The surface this binder covers on the YdhG-like domain-containing protein from Rhodobacterales is a patch of strands and loops, where tyrosines and methionines lie beside positively charged side chains. All structures and binding outcomes here are computed predictions, with no experimental measurement behind them.

Target sequence: MSENKTQPTDEEVAAFLATVEHPTRRADALSLDTLFREVTGWRPRMWGPSIVGYGSYRYTYDSGRSGEMCATGFSPRKANLSIYIMPGYADFGDILADLGKHRLGKACLYVNKLADIDRAVLKRLIRAGLDDLAARWPVAPS

Starting minibinder, 84 residues: SKKERIAAKLKELREVLAILKEKSDDPELKKTARNKFDDVVAGARQVGMNLAEFIPELIKLDDVDDDEFREKSIGIIERILAAQ

Predicted starting complex, target first:
Amino acid sequence: MSENKTQPTDEEVAAFLATVEHPTRRADALSLDTLFREVTGWRPRMWGPSIVGYGSYRYTYDSGRSGEMCATGFSPRKANLSIYIMPGYADFGDILADLGKHRLGKACLYVNKLADIDRAVLKRLIRAGLDDLAARWPVAPS
Amino acid sequence: SKKERIAAKLKELREVLAILKEKSDDPELKKTARNKFDDVVAGARQVGMNLAEFIPELIKLDDVDDDEFREKSIGIIERILAAQ
Repeated sequence: MSENKTQPTDEEVAAFLATVEHPTRRADALSLDTLFREVTGWRPRMWGPSIVGYGSYRYTYDSGRSGEMCATGFSPRKANLSIYIMPGYADFGDILADLGKHRLGKACLYVNKLADIDRAVLKRLIRAGLDDLAARWPVAPS
Repeated sequence: SKKERIAAKLKELREVLAILKEKSDDPELKKTARNKFDDVVAGARQVGMNLAEFIPELIKLDDVDDDEFREKSIGIIERILAAQ
């Protein structure tokens, strides 16, 4: 695939977040953007139609599989919030136990609303995930 | 065995996808196929398979339409199994 989402501006992200119709989810999404900027020190960009992503990494596996993805991020969904900790949730059980109400999906963390979780614990999870990812591949700031 | 535990789930997914190839407009079968796919992936994680290299594809697959899902879903699982 040659076309890449390489038009990162936090203005584009702000415009996307303004379109979130549900008032609580819109407020939570804005709070998440602030939280991710604080944890990472990075500026976001859109990764596809709904993913607000921070940083990037290029993966290349022995299988020959390669590509690029955001290093971390979130997506305000119709019914909940998806939070992406790359490359997965290996050995984060102690942090997750303190997080609050959540569900683990096949590739993301689902949270119904930010009021259900501890934001300081979420910051620790994001940092732990970024540290794990950086031990595997170079992570580029955005 | 670990692979035997997800083999039954994978067989169920293949069966639903085969029916969908013939009856592509059934919304309940479309939902069932995605649920069966999620069951396979959850099972793989539960038995300790390493999914890290596939997380980007799994994230992207959630946003594709049902035709593309049907075309790509089994291939992703097969690559996961081959990488173990």

Each mutant is built on the incumbent, the best design so far, and compared with it. Edited residues are always the binder's, and their contact partners are the target's.

The first mutant has glutamine in place of Val41, which rests against Lys106 from helix 2, and tryptophan in place of Glu57, which forms a salt bridge with Arg65 from helix 3. If I had to sum up the prediction, it'd be far worse. No reliable binding pose emerges, perhaps because a nonpolar contact and a charge pair are disrupted together.

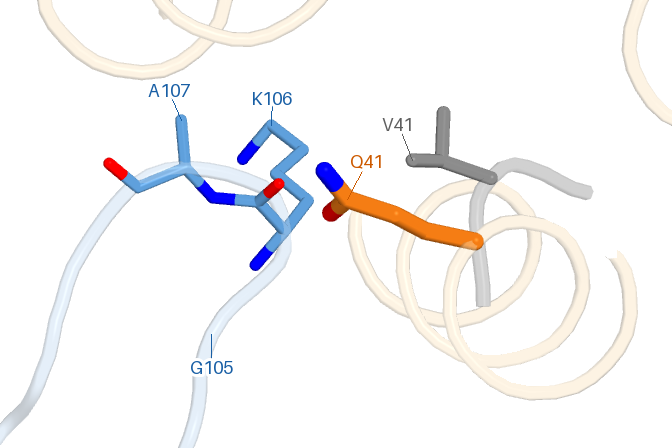
Glutamine in place of Val41, overlaid on the earlier pose near target Gly105, Lys106 and Ala107, with the old side chain gray, the new one orange and the target blue. In every panel, a dashed line is a polar contact in that particular model; only those that persist from model to model count as bonds in the text.

Next come aspartate in place of Arg45, which hydrogen-bonds to the Lys106 backbone, and tyrosine in place of Glu53, which lies against Tyr61 and bonds to it through its own backbone. This mutant is predicted to bind less favorably than the incumbent. Its placement is uncertain, but aspartate cannot donate arginine's hydrogen bond, which may contribute.

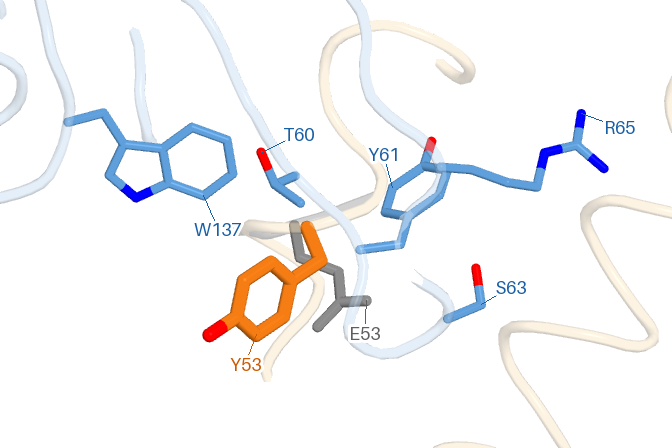
Tyrosine in place of Glu53, near target Tyr61, Arg65 and Trp137.

Now take glutamine in place of Phe37, which leans on Lys106, and methionine in place of Leu58, which only grazes Lys106 and Ala107. With these edits, the binder is predicted to grip far better, and it becomes the incumbent. Met58 settles against Lys106, while Gln37 hardly reaches it. The binder's Asp38 gains a salt bridge to Arg103, contact with Gly105 and a hydrogen bond to the Lys106 backbone, though its Glu53 loses the bond to Tyr61. Flexible methionine may fit the lysine's hydrocarbon stem better, but either edit could be responsible.

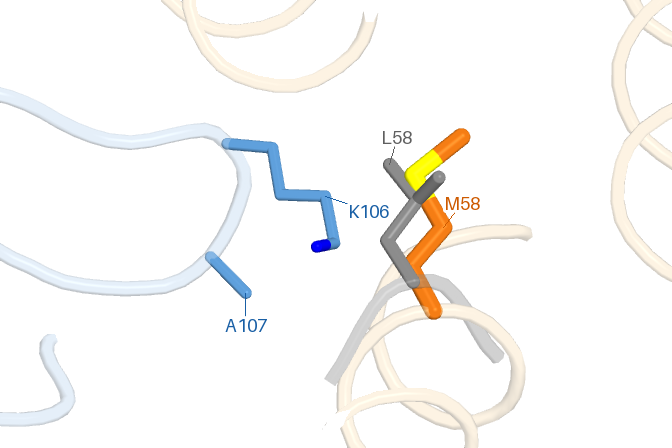
Methionine in place of Leu58, near target Lys106 and Ala107.

The next mutant has alanine in place of Asp39, which brushes Arg103, and leucine in place of Ile59, which sits among Met69, Tyr84, Met86 and Ala107. In a word, the prediction is worse. Ala39 makes no lasting contact, Leu59 trades Met69 for Ile51, and the binder's Asp38 loses its bridge to Arg103. Isoleucine's branching may suit this hydrophobic patch better.

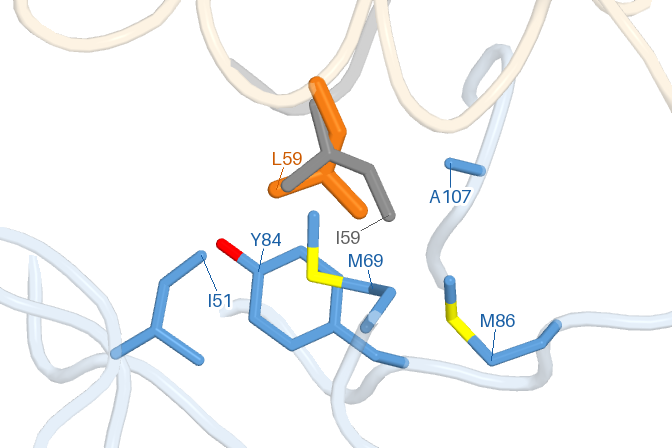
Leucine in place of Ile59, near target Ile51, Met69, Tyr84 and Met86.

Leucine in place of Ile59 is then paired with serine in place of its neighbor Lys60; both old residues touch Met69. The modelled complex is far less favorable than the incumbent's. No dependable pose appears, possibly because both contacts with that methionine are disturbed.

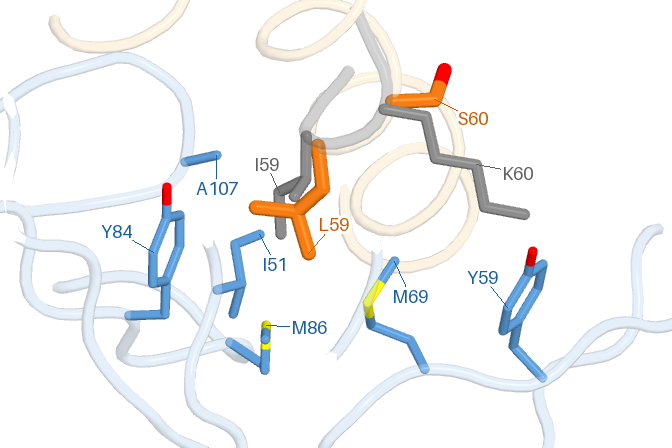
Leucine in place of Ile59 and serine in place of Lys60, overlaid on the earlier pose near target Tyr59, Met69 and Tyr84.

Consider arginine in place of Ala42, which sits against Leu104 and Gly105 from helix 2, and isoleucine in place of Gly48, a loop residue skimming Ala90. The expected grip is far worse, with no clear docking position. Arginine may be too large for so close an approach, and isoleucine may strain a loop that relies on glycine.

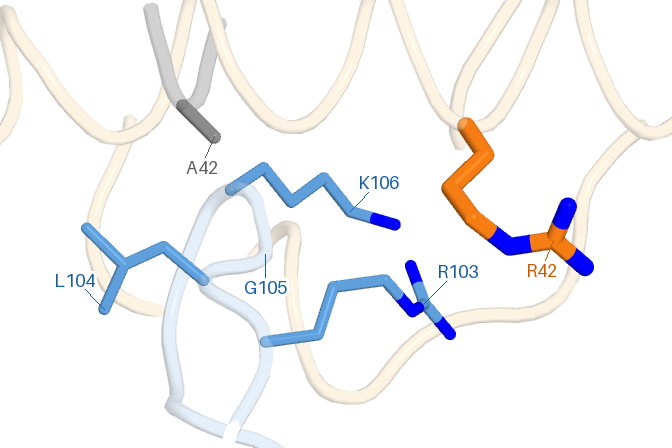
Arginine in place of Ala42, overlaid on the earlier pose near target Arg103, Leu104 and Gly105.

On helix 3, leucine goes in place of Glu57, now hydrogen-bonded to Tyr61, and lysine in place of Asp62, which pairs with Arg77 and Lys106. My summary of the computed result is much worse. The pose is unresolved, and putting a positive charge between two others is a likely culprit, although leucine also gives up a hydrogen bond.

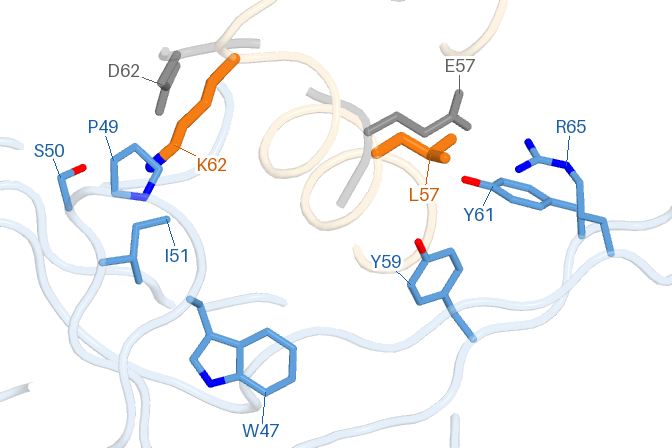
Leucine in place of Glu57 and lysine in place of Asp62, overlaid on the earlier pose near target Tyr59, Tyr61 and Arg65.

Another mutant carries tyrosine in place of Ile55, which contacts Ala107, and glutamate in place of Met58, which lies along Lys106. It is predicted to bind far less favorably, without a trustworthy pose. Glutamate near lysine sounds attractive, but burying a charge could be costly, and tyrosine may crowd the target's loop.

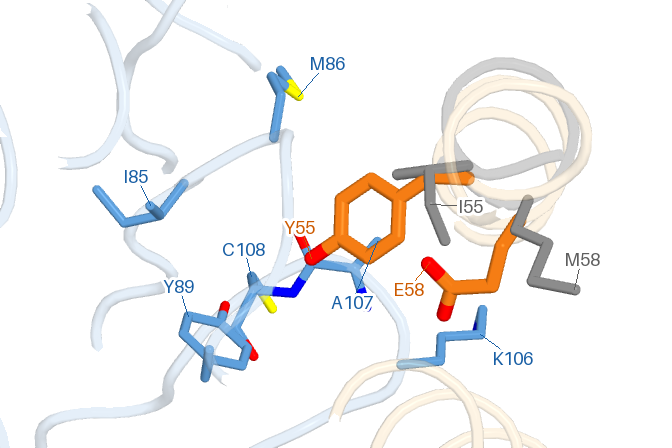
Tyrosine in place of Ile55 and glutamate in place of Met58, overlaid on the earlier pose near target Met86, Lys106 and Ala107.

Glutamine in place of Asn50, a loop residue just reaching Arg136, comes with leucine in place of Ile59 on the hydrophobic patch. The binder is predicted to hold on far worse, and its position is uncertain. Every mutant with Leu59 has lost ground, which casts suspicion on that edit, though it is never tested alone.

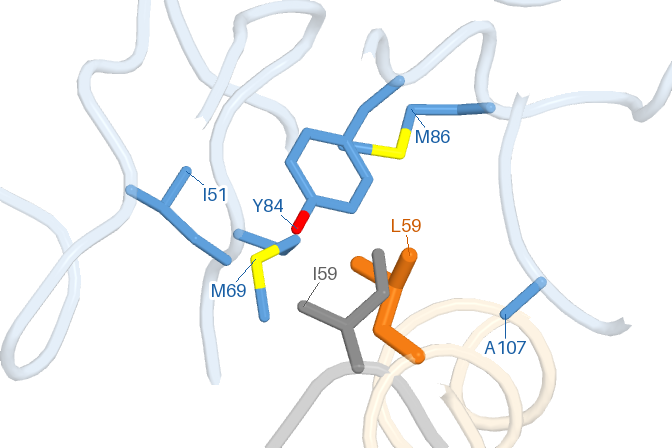
Leucine in place of Ile59, near target Met69, Tyr84, Met86 and Ala107.

Then there is valine in place of Arg45, which bonds to the backbones of Met86 and Lys106, with leucine in place of Asp63, which touches Pro49, bonds to Ser50 and pairs with Arg77. The short verdict from the prediction is far worse. No convincing complex results, plausibly because neither new side chain can form hydrogen bonds.

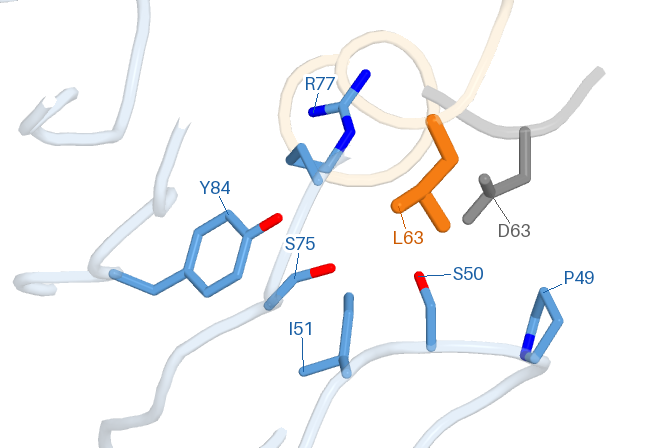
Leucine in place of Asp63, near target Pro49, Ser50 and Arg77.

Methionine in place of Gln46, which rests on Leu104, accompanies isoleucine in place of Pro56, which nestles against Tyr59 and Met69. This mutant is computed to bind far less favorably than the incumbent. With no reliable pose to inspect, I can only suspect that proline's compact ring, or its effect on helix 3, matters.

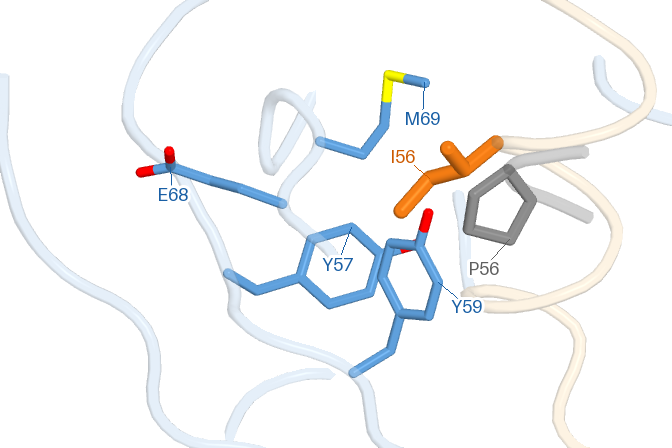
Isoleucine in place of Pro56, overlaid on the earlier pose near target Tyr57, Tyr59 and Met69.

Now try tryptophan in place of both Asn50, at the edge of Arg136, and Lys60, against Met69. The modelled grip is far worse. The binder finds no settled position, perhaps because there is too little room for the large rings.

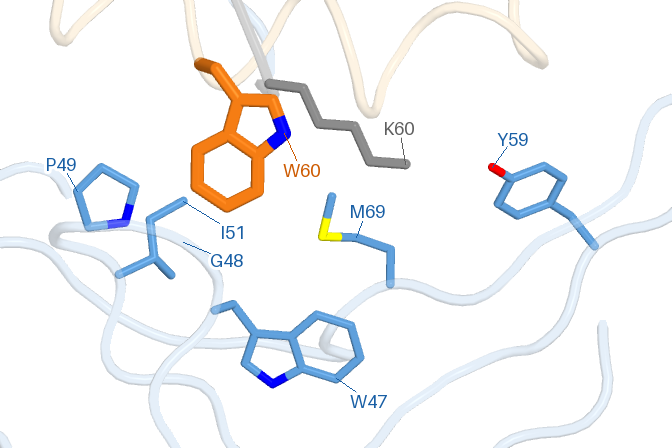
Tryptophan in place of Lys60, near target Trp47, Tyr59 and Met69.

The next edits are serine in place of Ala52, which touches Trp137, and leucine in place of Met58, beside Lys106. In one word, predicted binding is worse. Leu58 again only grazes the target, and the binder's Asp38 loses the contacts it gained when Met58 arrived. New hydrogen bonds, from Gln37 to target Lys106 and from the Ser52 and Asp62 backbones to target Tyr61 and Arg77, do not compensate. Since Gln37 is still present, this hints that methionine drove the earlier gain.

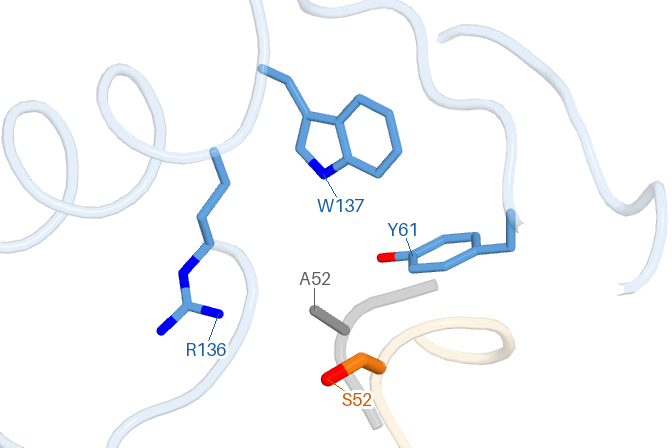
Serine in place of Ala52, near target Tyr61, Arg136 and Trp137.

On helix 2, tryptophan goes in place of Gln37, which scarcely meets Lys106, and methionine in place of Gln46, on Leu104. Computed binding is far less favorable than the incumbent's. Trp37 does contact Lys106, and Met46 reaches Tyr89, Leu96 and Leu104, but the binder's Asp38 lets go of Tyr110 and its Ala42 of Gly105. The bulky indole may push the helix out of position.

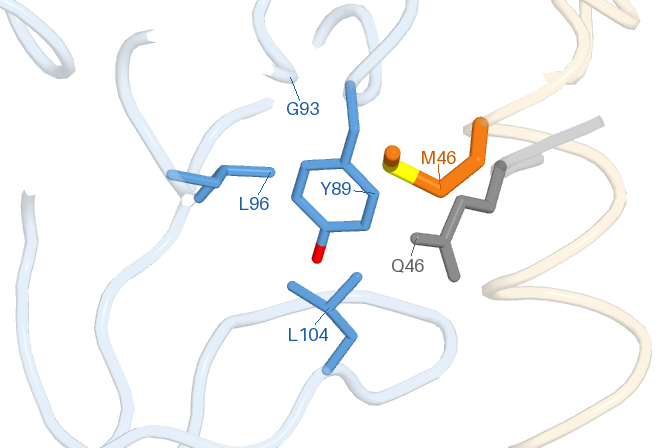
Methionine in place of Gln46, near target Tyr89, Leu96 and Leu104.

Methionine in place of Gln46, on Leu104, is also tried with leucine in place of Ala52, on Trp137. With this pair, the binder is predicted to grip better, and both edits enter the incumbent. Met46 spans Tyr89 and Leu104, while Leu52 contacts Met86, Leu133, Arg136 and Trp137. The binder's Gln37 and Lys60 gain hydrogen bonds to Lys106 and Tyr59, and its Asp62 loses the bridge to Arg77. Leucine probably fills hydrophobic space that alanine leaves empty; Met46, also present in two losing mutants, is harder to judge.

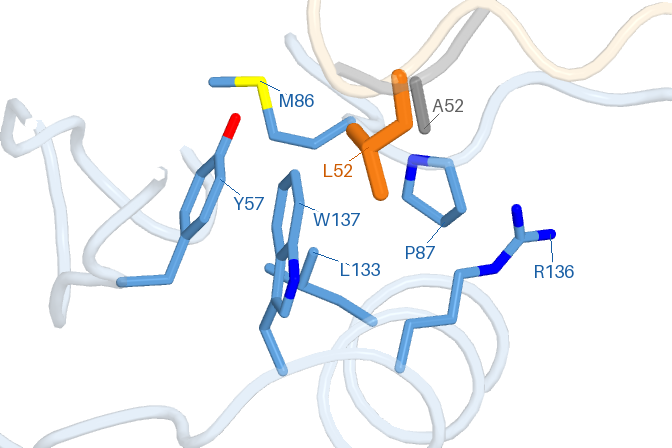
Leucine in place of Ala52, near target Met86, Leu133, Arg136 and Trp137.

Another mutant puts phenylalanine in place of Gln37, now bonded to Lys106, and tyrosine in place of Asp63, which touches Pro49 and pairs with Arg77. I'd sum up the prediction as better, and both edits stay. The restored Phe37 leans on Lys106, and Tyr63 lies against Pro49, Ile51 and Arg77 while hydrogen-bonding to Ser50 and Arg77. Among other shifts, the binder's Asp38 gains a bridge to Lys106 and its Arg45 a bond to Tyr89, while its Ile59 leaves Ala107. Tyrosine may work by adding surface while keeping the polar bonding that leucine could not offer, though its share is not isolated.

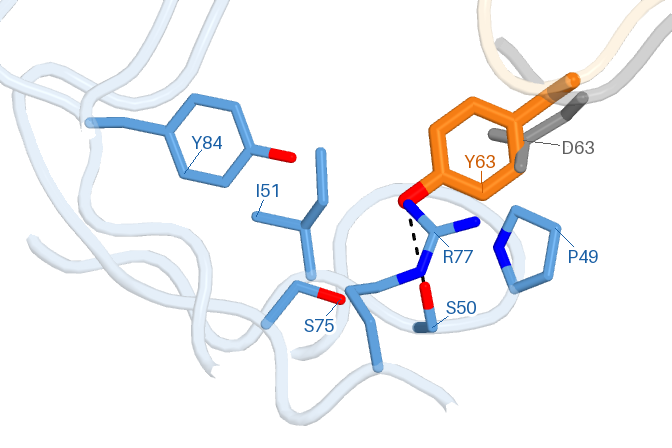
Tyrosine in place of Asp63, near target Pro49, Ile51, Ser50 and Arg77.

That mutant is the best overall, with a confidently modelled interface and far better predicted binding than the start. It carries Met46, Leu52, Met58 and Tyr63 as its changes.

Final sequence: SKKERIAAKLKELREVLAILKEKSDDPELKKTARNKFDDVVAGARMVGMNLLEFIPEMIKLDYVDDDEFREKSIGIIERILAAQ

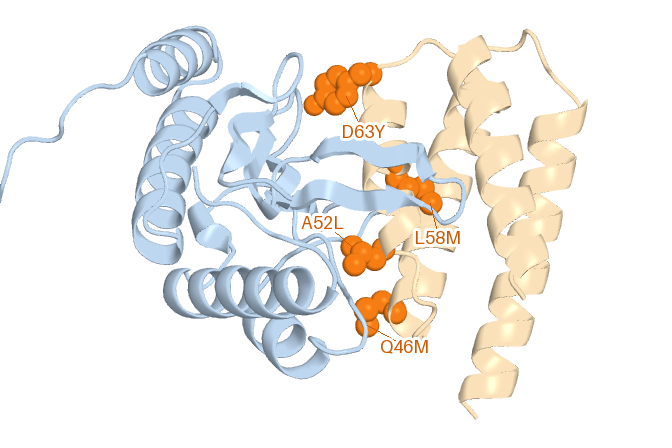
The whole final complex, with the target pale blue, the binder pale orange and the side chains that differ from the start as orange spheres.

The predictions favor a binder that surrounds the target's Lys106, using Phe37, Val41, Met58 and Leu61 for nonpolar contact and Asp38 and Asp62 for charge pairing. On binder helix 2, they favor a small residue at 42 and an arginine at 45 to bond with the target's backbone, and they accommodate methionine at 46. On helix 3, they favor closely fitted hydrophobic side chains (Leu52, Ile55, Pro56 and Ile59) and a residue at 63 that can both pack and hydrogen-bond.

Because the edits come in pairs, individual blame is tentative. Still, the predictions argue against positive charge at binder position 62, acids at 45 or 58, purely nonpolar side chains at 45 or 63, leucine at 59, replacing Pro56 or Glu57, and oversized residues at 37, 42, 55 or 60.